User: My target is a tail protein from a viral metagenome, possibly just one domain of it: MASPTFSKAGVTTLTFSDGESFPITRTDSKRQLRGIAMGGSIKILTLSSNQEQYIDLIFNQLTSTDITNIKAFLDDANINWSANTFTYTDSESNTFTVRFWNDALIYNRIFLNLYAVSIRLRVET

My starting design is a 67-residue minibinder: SDEEELQAEFEELLAEMGPEAFAAELNRKIDEYLGGDDSPSVEEYFAAARAAFLEIFEEWRRRKRAQ

Here is the predicted structure of the unmutated complex.
């Protein structure tokens, strides 16, 4: 099992070495409107041709240093929170091109120097 | 101080159990507290994580005191 990472050329890689996250990939169905025209024919309007995919991650074995490193990654000009894409590599070595998709970094202290973080990523491929 | 002692005890628990085994047990307990809910709110998840940790830690502390 490899440690999950967030990476981008020219940016210090985040490695989540203390625990496996369980990513959840969500794929919305293609959004369509259905209507019946005069004469009974069915009209279908496709609202979006793209599937929207999100990955929700929980890491719950983080130290305060890990939180600082996550903030530094997001603050890097080449990432700038949601502005730019980066590579998420999961514990099974699958890779995704993603953007950070929370409004803010959401984290909680479980115990002394033990934090959990909730991260939503939008898949851009 | 009390915080330093608690942190040292937690570090001892991690050393005895191993970080991978602790992570697995913590996640198992979190799932128990969530009652199989696969769509908890962030607040529900964090509360479950705090409760799960406390249960593991206090049980370990009780066991150490009994020795």
């Amino acid at each position: 099992m490899a440690s999950p990472t967030f990476s981008k050329a020219g940016v210090t890689t985040l490695t989540f070495s203390d625990g496996e996250s369980f990513p959840i990939t969500r794929t919305d169905s293609k959004r369509q409107l259905r209507g019946i025209a005069m004469g009974g024919s069915i009209k279908i309007l496709t609202l979006s041709s793209n599937q929207e995919q999100y990955i929700d991650l929980i890491f719950n074995q983080l130290t305060s240093t890990d939180i600082t490193n996550i903030k530094a990654f997001l603050d890097d000009a080449n990432i700038n929170w949601s502005a730019n894409t980066f590579t998420y590599t999961d514990s099974e070595s699958n890779t995704f091109t993603v953007r950070f998709w929370n409004d803010a970094l959401i984290y909680n202290r479980i115990f002394l120097n033990l934090y959990a973080v909730s991260i939503r990523l939008r898949v851009e491929t | 101080s009390d915080e330093e002692e608690l942190q040292a005890e937690f570090e001892e628990l991690l050393a005895e159990m191993g970080p991978e085994a602790f992570a697995a047990e913590l996640n198992r307990k979190i799932d128990e507290y969530l009652g199989g809910d696969d769509s908890p709110s962030v607040e529900e998840y964090f509360a479950a994580a705090r409760a799960a940790f406390l249960e593991i830690f206090e049980e370990w502390r009780r066991r150490k005191r009994a020795q």

How does it sit?

Advisor: All structures and binding outcomes here come from computation, and none is measured. The binder's third helix lies across the target's strands, with V42, Y45, F46, A49, F53 and F57 facing them. The first helix reaches target F111, L112 and L114, and the second meets the loop holding target N60 and Q61.

User: The first variant has L6W, A49M and F53I. Binder L6 grazes target F111 and L112, A49 rests on target I110, and F53 covers target I110, F111 and L114. Is complex formation favoured or disfavoured?

Advisor: Strongly disfavoured in the prediction, with no reliable pose. Methionine may crowd a snug site while isoleucine covers less than the ring, but the swaps aren't tested separately.

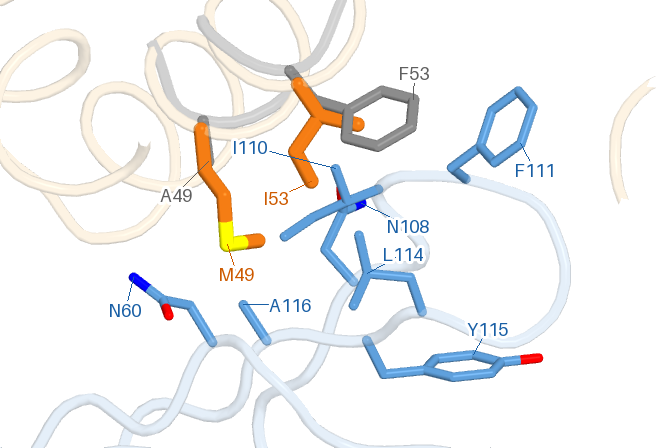
F53I and A49M laid onto the parent's pose near target I110, F111 and L114, with old side chains gray, new ones orange and target residues blue. Here and below, any dashes link polar atoms that lie close in one sampled model; the text goes by what most predictions agree on, which may be fewer bonds.

User: Binder P40, in a loop, has no steady target contact. Does P40F impair binding?

Advisor: No, it improves predicted binding, and this variant becomes the parent. F40 brushes target F22 and I58. A little extra hydrophobic cover or a freer backbone could help, though such light contact hardly settles it.

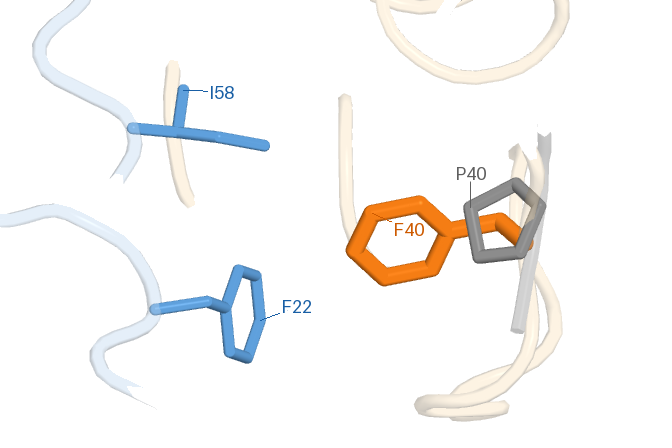
P40F beside target F22 and I58.

User: Next are L6E, F22I, L26Y and Y45E. Binder L6 skims target F111 and L112, binder F22 lies on target L114, and L26 grazes target N60 and Q61. Y45 rests on target I58 and hydrogen-bonds to target N60. Better or worse than the parent?

Advisor: Worse, as modelled. The pose shifts, with binder I22 and Y26 meeting target F22 and Y26 bonding to target N60's backbone. However, E45 lacks the tyrosine's hydrogen bond, binder F10 leaves target L114, and A49 leaves target I110. The new contacts apparently don't repay those losses.

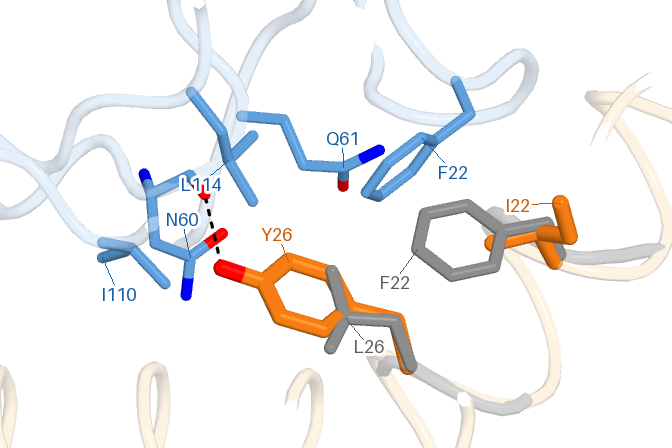
L26Y and F22I near target F22, N60 and Q61, with the parent laid onto the new pose.

User: Take F22V, V42S, Y45V and F53W. Binder F22 touches target L114, V42 touches target S118, Y45 holds target I58 and N60, and F53 covers target I110, F111 and L114. True or false: these boost affinity.

Advisor: False; predicted affinity falls steeply, and no dependable pose emerges. Losing two rings and enlarging a third probably spoils the fit.

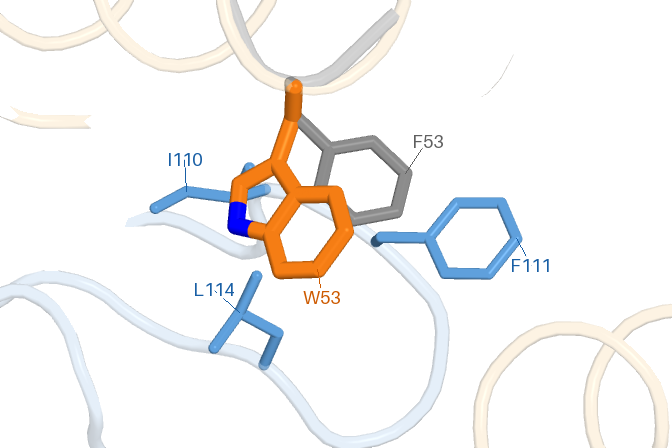
F53W laid onto the parent's pose by target I110, F111 and L114.

User: Now Q7N, A23S, D38E and A49L. In order, the old residues touch target L112, Q61, F22 (faintly) and I110. Is it true that binding is unaffected?

Advisor: No, it is predicted to drop sharply. S23 hydrogen-bonds to target Q61 and L49 reaches target N60 as well as I110, but the binder shifts. Its F46 loses target I106 and Y107, and its F10 loses target L114. Leucine may wedge the helix away, though any of the swaps could contribute.

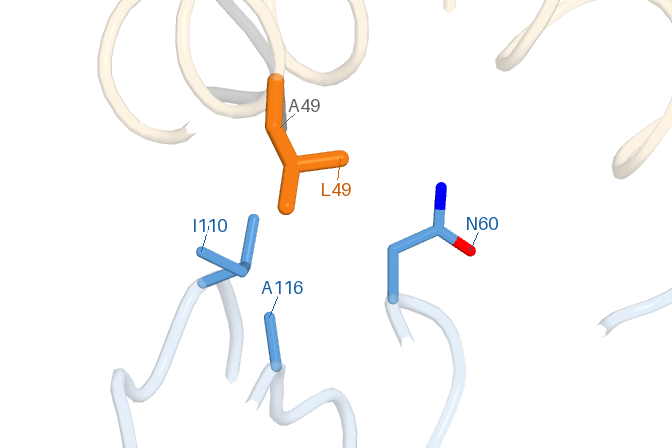
A49L near target N60, I110 and A116, with the parent laid onto the new pose.

User: Binder N27 hydrogen-bonds to target N60. Weaker or stronger with N27L?

Advisor: Much weaker, by prediction. L27 only grazes target S21 and N60. Leucine is about asparagine's size but its side chain cannot hydrogen-bond, so this spot probably needs a polar partner.

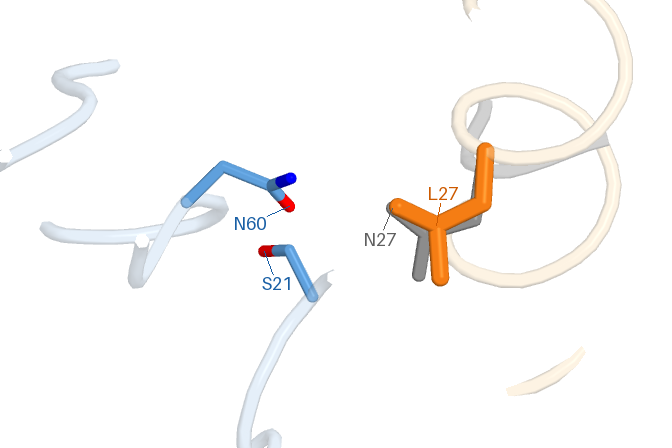
N27L beside target S21 and N60.

User: Consider Q7H, F40M and Y45D. Binder Q7 lies on target L112, F40 brushes target F22 and I58, and Y45 holds target I58 and N60. Do these swaps favour the complex?

Advisor: They heavily disfavour it in the model, which finds no trustworthy pose. Short, charged aspartate seems a poor substitute for a ring against target I58, but it doesn't come alone.

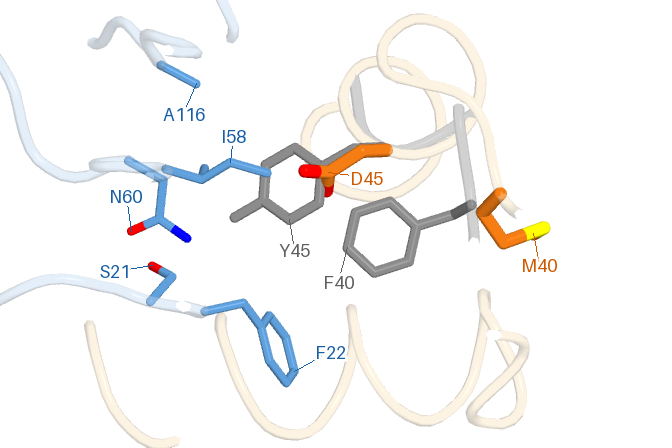
Y45D and F40M laid onto the parent's pose near target F22, I58 and N60.

User: What about L6F, L26I, I30Y and F57D? Binder L6 skims target F111 and L112, L26 skims target N60 and Q61, I30 skims target N60, and F57 rests on target F111. Is binding impaired?

Advisor: Yes, severely in the prediction, and the pose is unresolved. One plausible cause is aspartate putting a charge against target F111, where two rings meet in the parent.

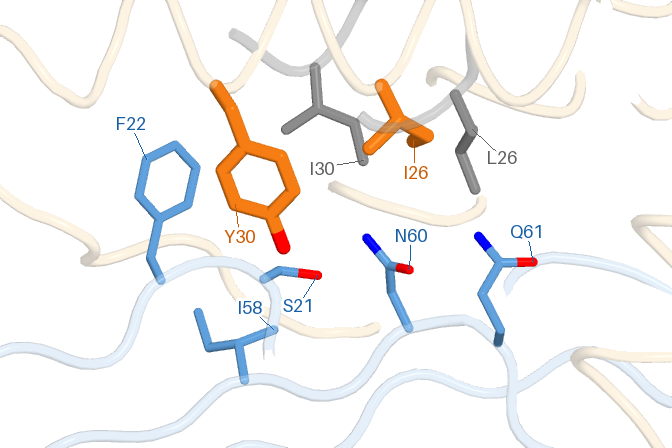
I30Y and L26I laid onto the parent's pose near target F22, N60 and Q61.

User: Next come E9L, P19R and L26M. Binder E9 and P19 have no steady target contact, and L26 grazes target N60 and Q61. Does this variant bind better or worse?

Advisor: Better, by prediction, so it becomes the parent. R19 forms a salt bridge with target D18, M26 brushes target Q61 and I110, and L9 stays clear. The charge pair might help, but the gain belongs to the three swaps together.

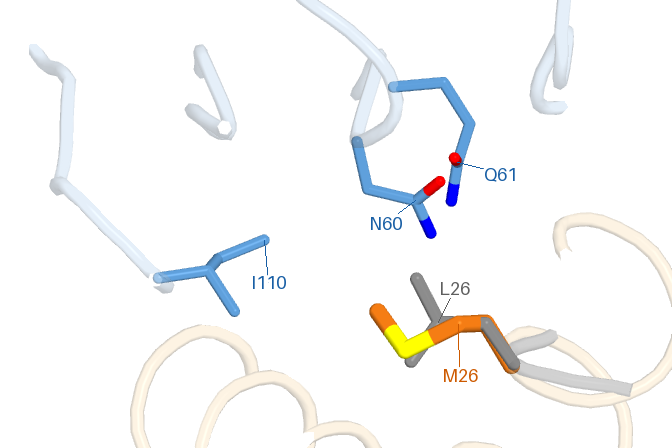
L26M near target N60, Q61 and I110.

User: Binder Y45 lies against target I58 and N60 and hydrogen-bonds to the latter. True or false: Y45W raises affinity.

Advisor: False; computed affinity goes far down. W45 still covers target I58 and N60 and adds target A116, but the hydrogen bond is gone. The site seems to need tyrosine's shape and hydroxyl more than extra bulk.

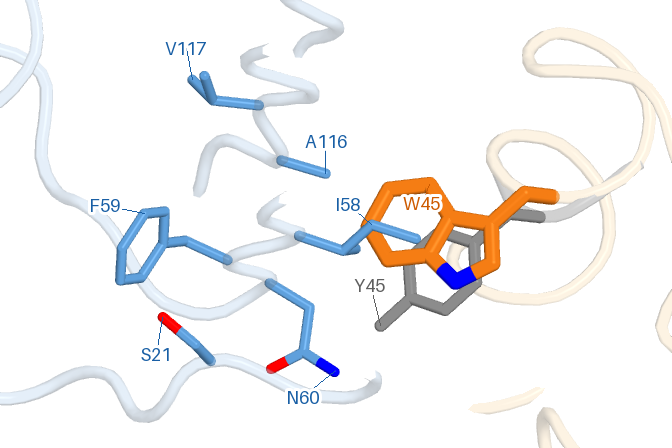
Y45W among target I58, N60 and A116.

User: Try L6E, F10L, F40Y and V42A. Binder L6 grazes target F111 and L112, F10 sits on target F111 and L114, F40 brushes target I58, and V42 meets target S118. Is binding left unchanged?

Advisor: No, predicted binding plunges, with no credible pose. Shrinking F10 and V42 may loosen both ends of the interface, though the other swaps could also matter.

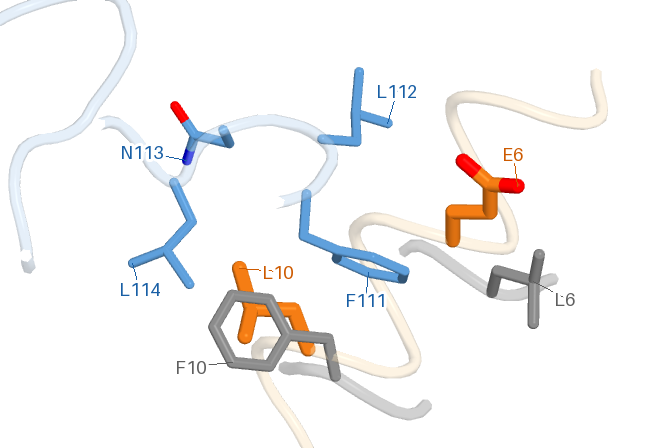
F10L and L6E near target F111, L112 and L114.

User: Now A23S, M26W, D31A and R50K. Binder A23 touches target Q61, M26 brushes target Q61 and I110, D31 has no steady contact, and R50 skims target N108 through I110. Weaker or stronger?

Advisor: Stronger, as modelled, making this the parent. W26 spans target N60, Q61, I110 and L114, although binder F22 gives up target L114. S23 hydrogen-bonds to target Q61, which R19 now also engages. A31 meets target F22, and K50 settles on target I110. The broad tryptophan may fill space between the loop and strands, but its share isn't isolated.

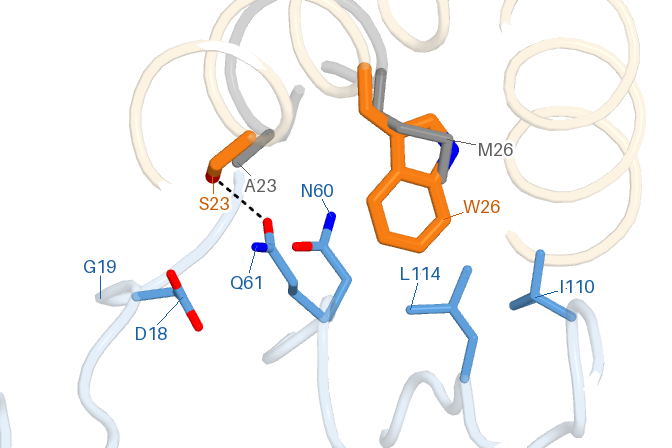
M26W and A23S near target N60, Q61, I110 and L114.

User: Take F10M, W26H, I30H and Y45L. Binder F10 covers target F111 and L114, W26 spans target N60, Q61, I110 and L114, and I30 touches target F22. Y45 now bonds to target S21 and N60 and lies on target F22 and I58. Is the complex favoured or disfavoured?

Advisor: Greatly disfavoured, the model says. M10 keeps its partners, and H26 and H30 hydrogen-bond to target Q61 and N60 respectively. Yet H26 misses target I110 and L114, and L45 retains only target I58. New polar contacts apparently cannot replace the lost packing and tyrosine bonds.

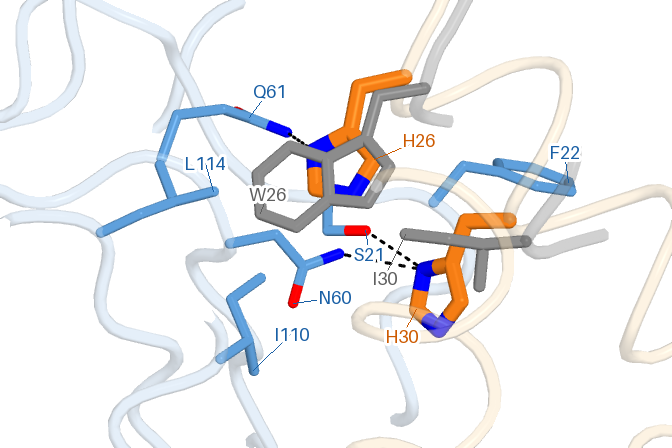
W26H and I30H near target F22, N60, Q61 and I110.

User: How about Q7L, F10D, F46L and K50M? Binder Q7 touches target L112, F10 covers target F111 and L114, F46 spans target I106, Y107, N108 and A116, and K50 meets target I110. Do they impair binding?

Advisor: Yes, predicted binding suffers badly, and no pose is convincing. Two hydrophobic patches each lose a ring, one to a charged residue, which likely undermines the packing.

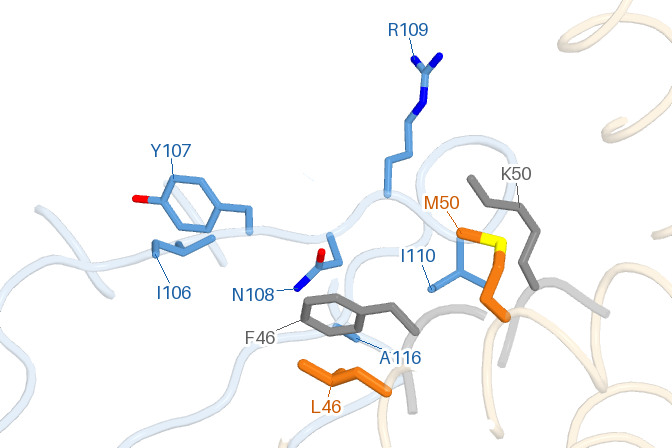
F46L and K50M near target I106, Y107, N108 and I110.

User: Next are F22Y, V42N and Y45W. Binder F22 rests on target Q61, V42 on target S118, and Y45 engages target S21, F22, I58 and N60. Better or worse than the parent?

Advisor: Far worse in the prediction, with no reliable pose. Y45W is costly alone in an earlier parent, so it may suffice to explain this.

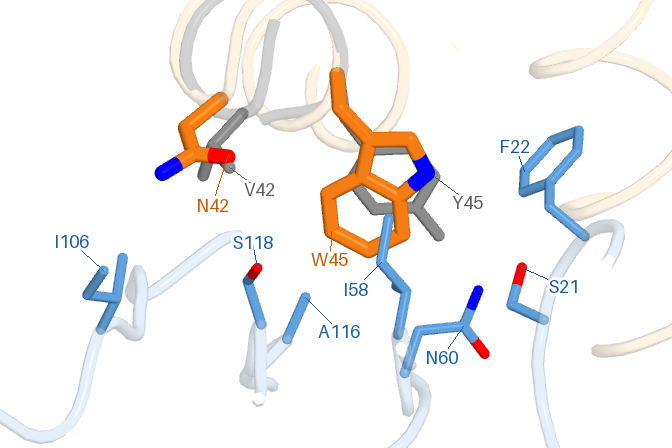
Y45W and V42N laid onto the parent's pose near target I58, N60 and S118.

User: Binder R19 makes a salt bridge with target D18, and both packs against and hydrogen-bonds to target Q61. True or false: R19S boosts affinity.

Advisor: False; predicted affinity stays about level, and the parent is kept. S19 loses the salt bridge but still hydrogen-bonds to target Q61, including through its backbone. The charge pair therefore looks dispensable here.

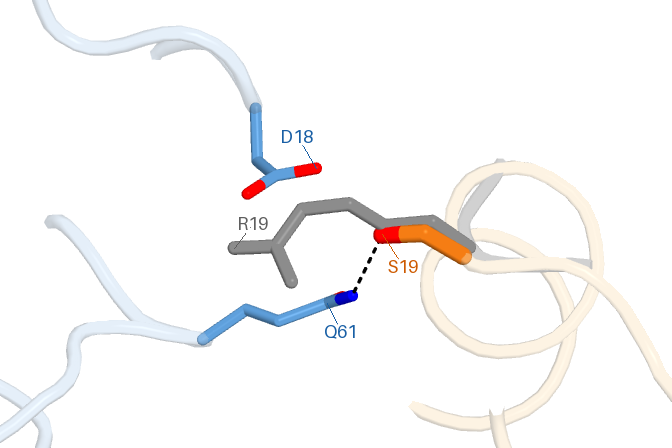
R19S beside target D18 and Q61.

User: Which design comes out best, and what does this target want?

Advisor: The best carries E9L, P19R, A23S, L26W, D31A, P40F and R50K: SDEEELQALFEELLAEMGREAFSAEWNRKIAEYLGGDDSFSVEEYFAAAKAAFLEIFEEWRRRKRAQ

It is predicted to bind far better than the start, with a confidently modelled interface.

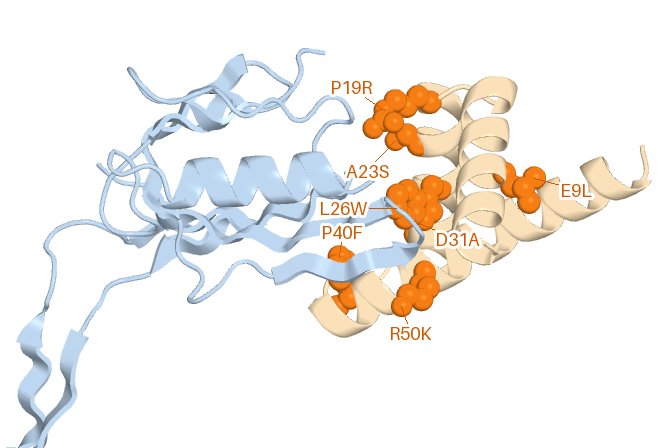
The final complex, with the target pale blue, the binder pale orange and side chains changed from the start as orange spheres.

The predictions favour hydrophobic cover on the strands and well-placed hydrogen bonds at the loops. The clearest evidence is for binder N27 and Y45, which both bond to target S21 and N60 and each suffer from a single swap. F40 also helps alone, for less clear reasons.

Grouped swaps suggest keeping rings at binder 10, 53 and 57 around target F111, and at 46 over target I106 through N108. They also point to a small residue at 49, valine at 42 and a broad tryptophan at 26, with serine at 23 bonding to target Q61. Position 19 accepts arginine or serine. The predictions argue against replacing Y45, making position 27 nonpolar, crowding position 49, or putting acidic side chains against the hydrophobic patches.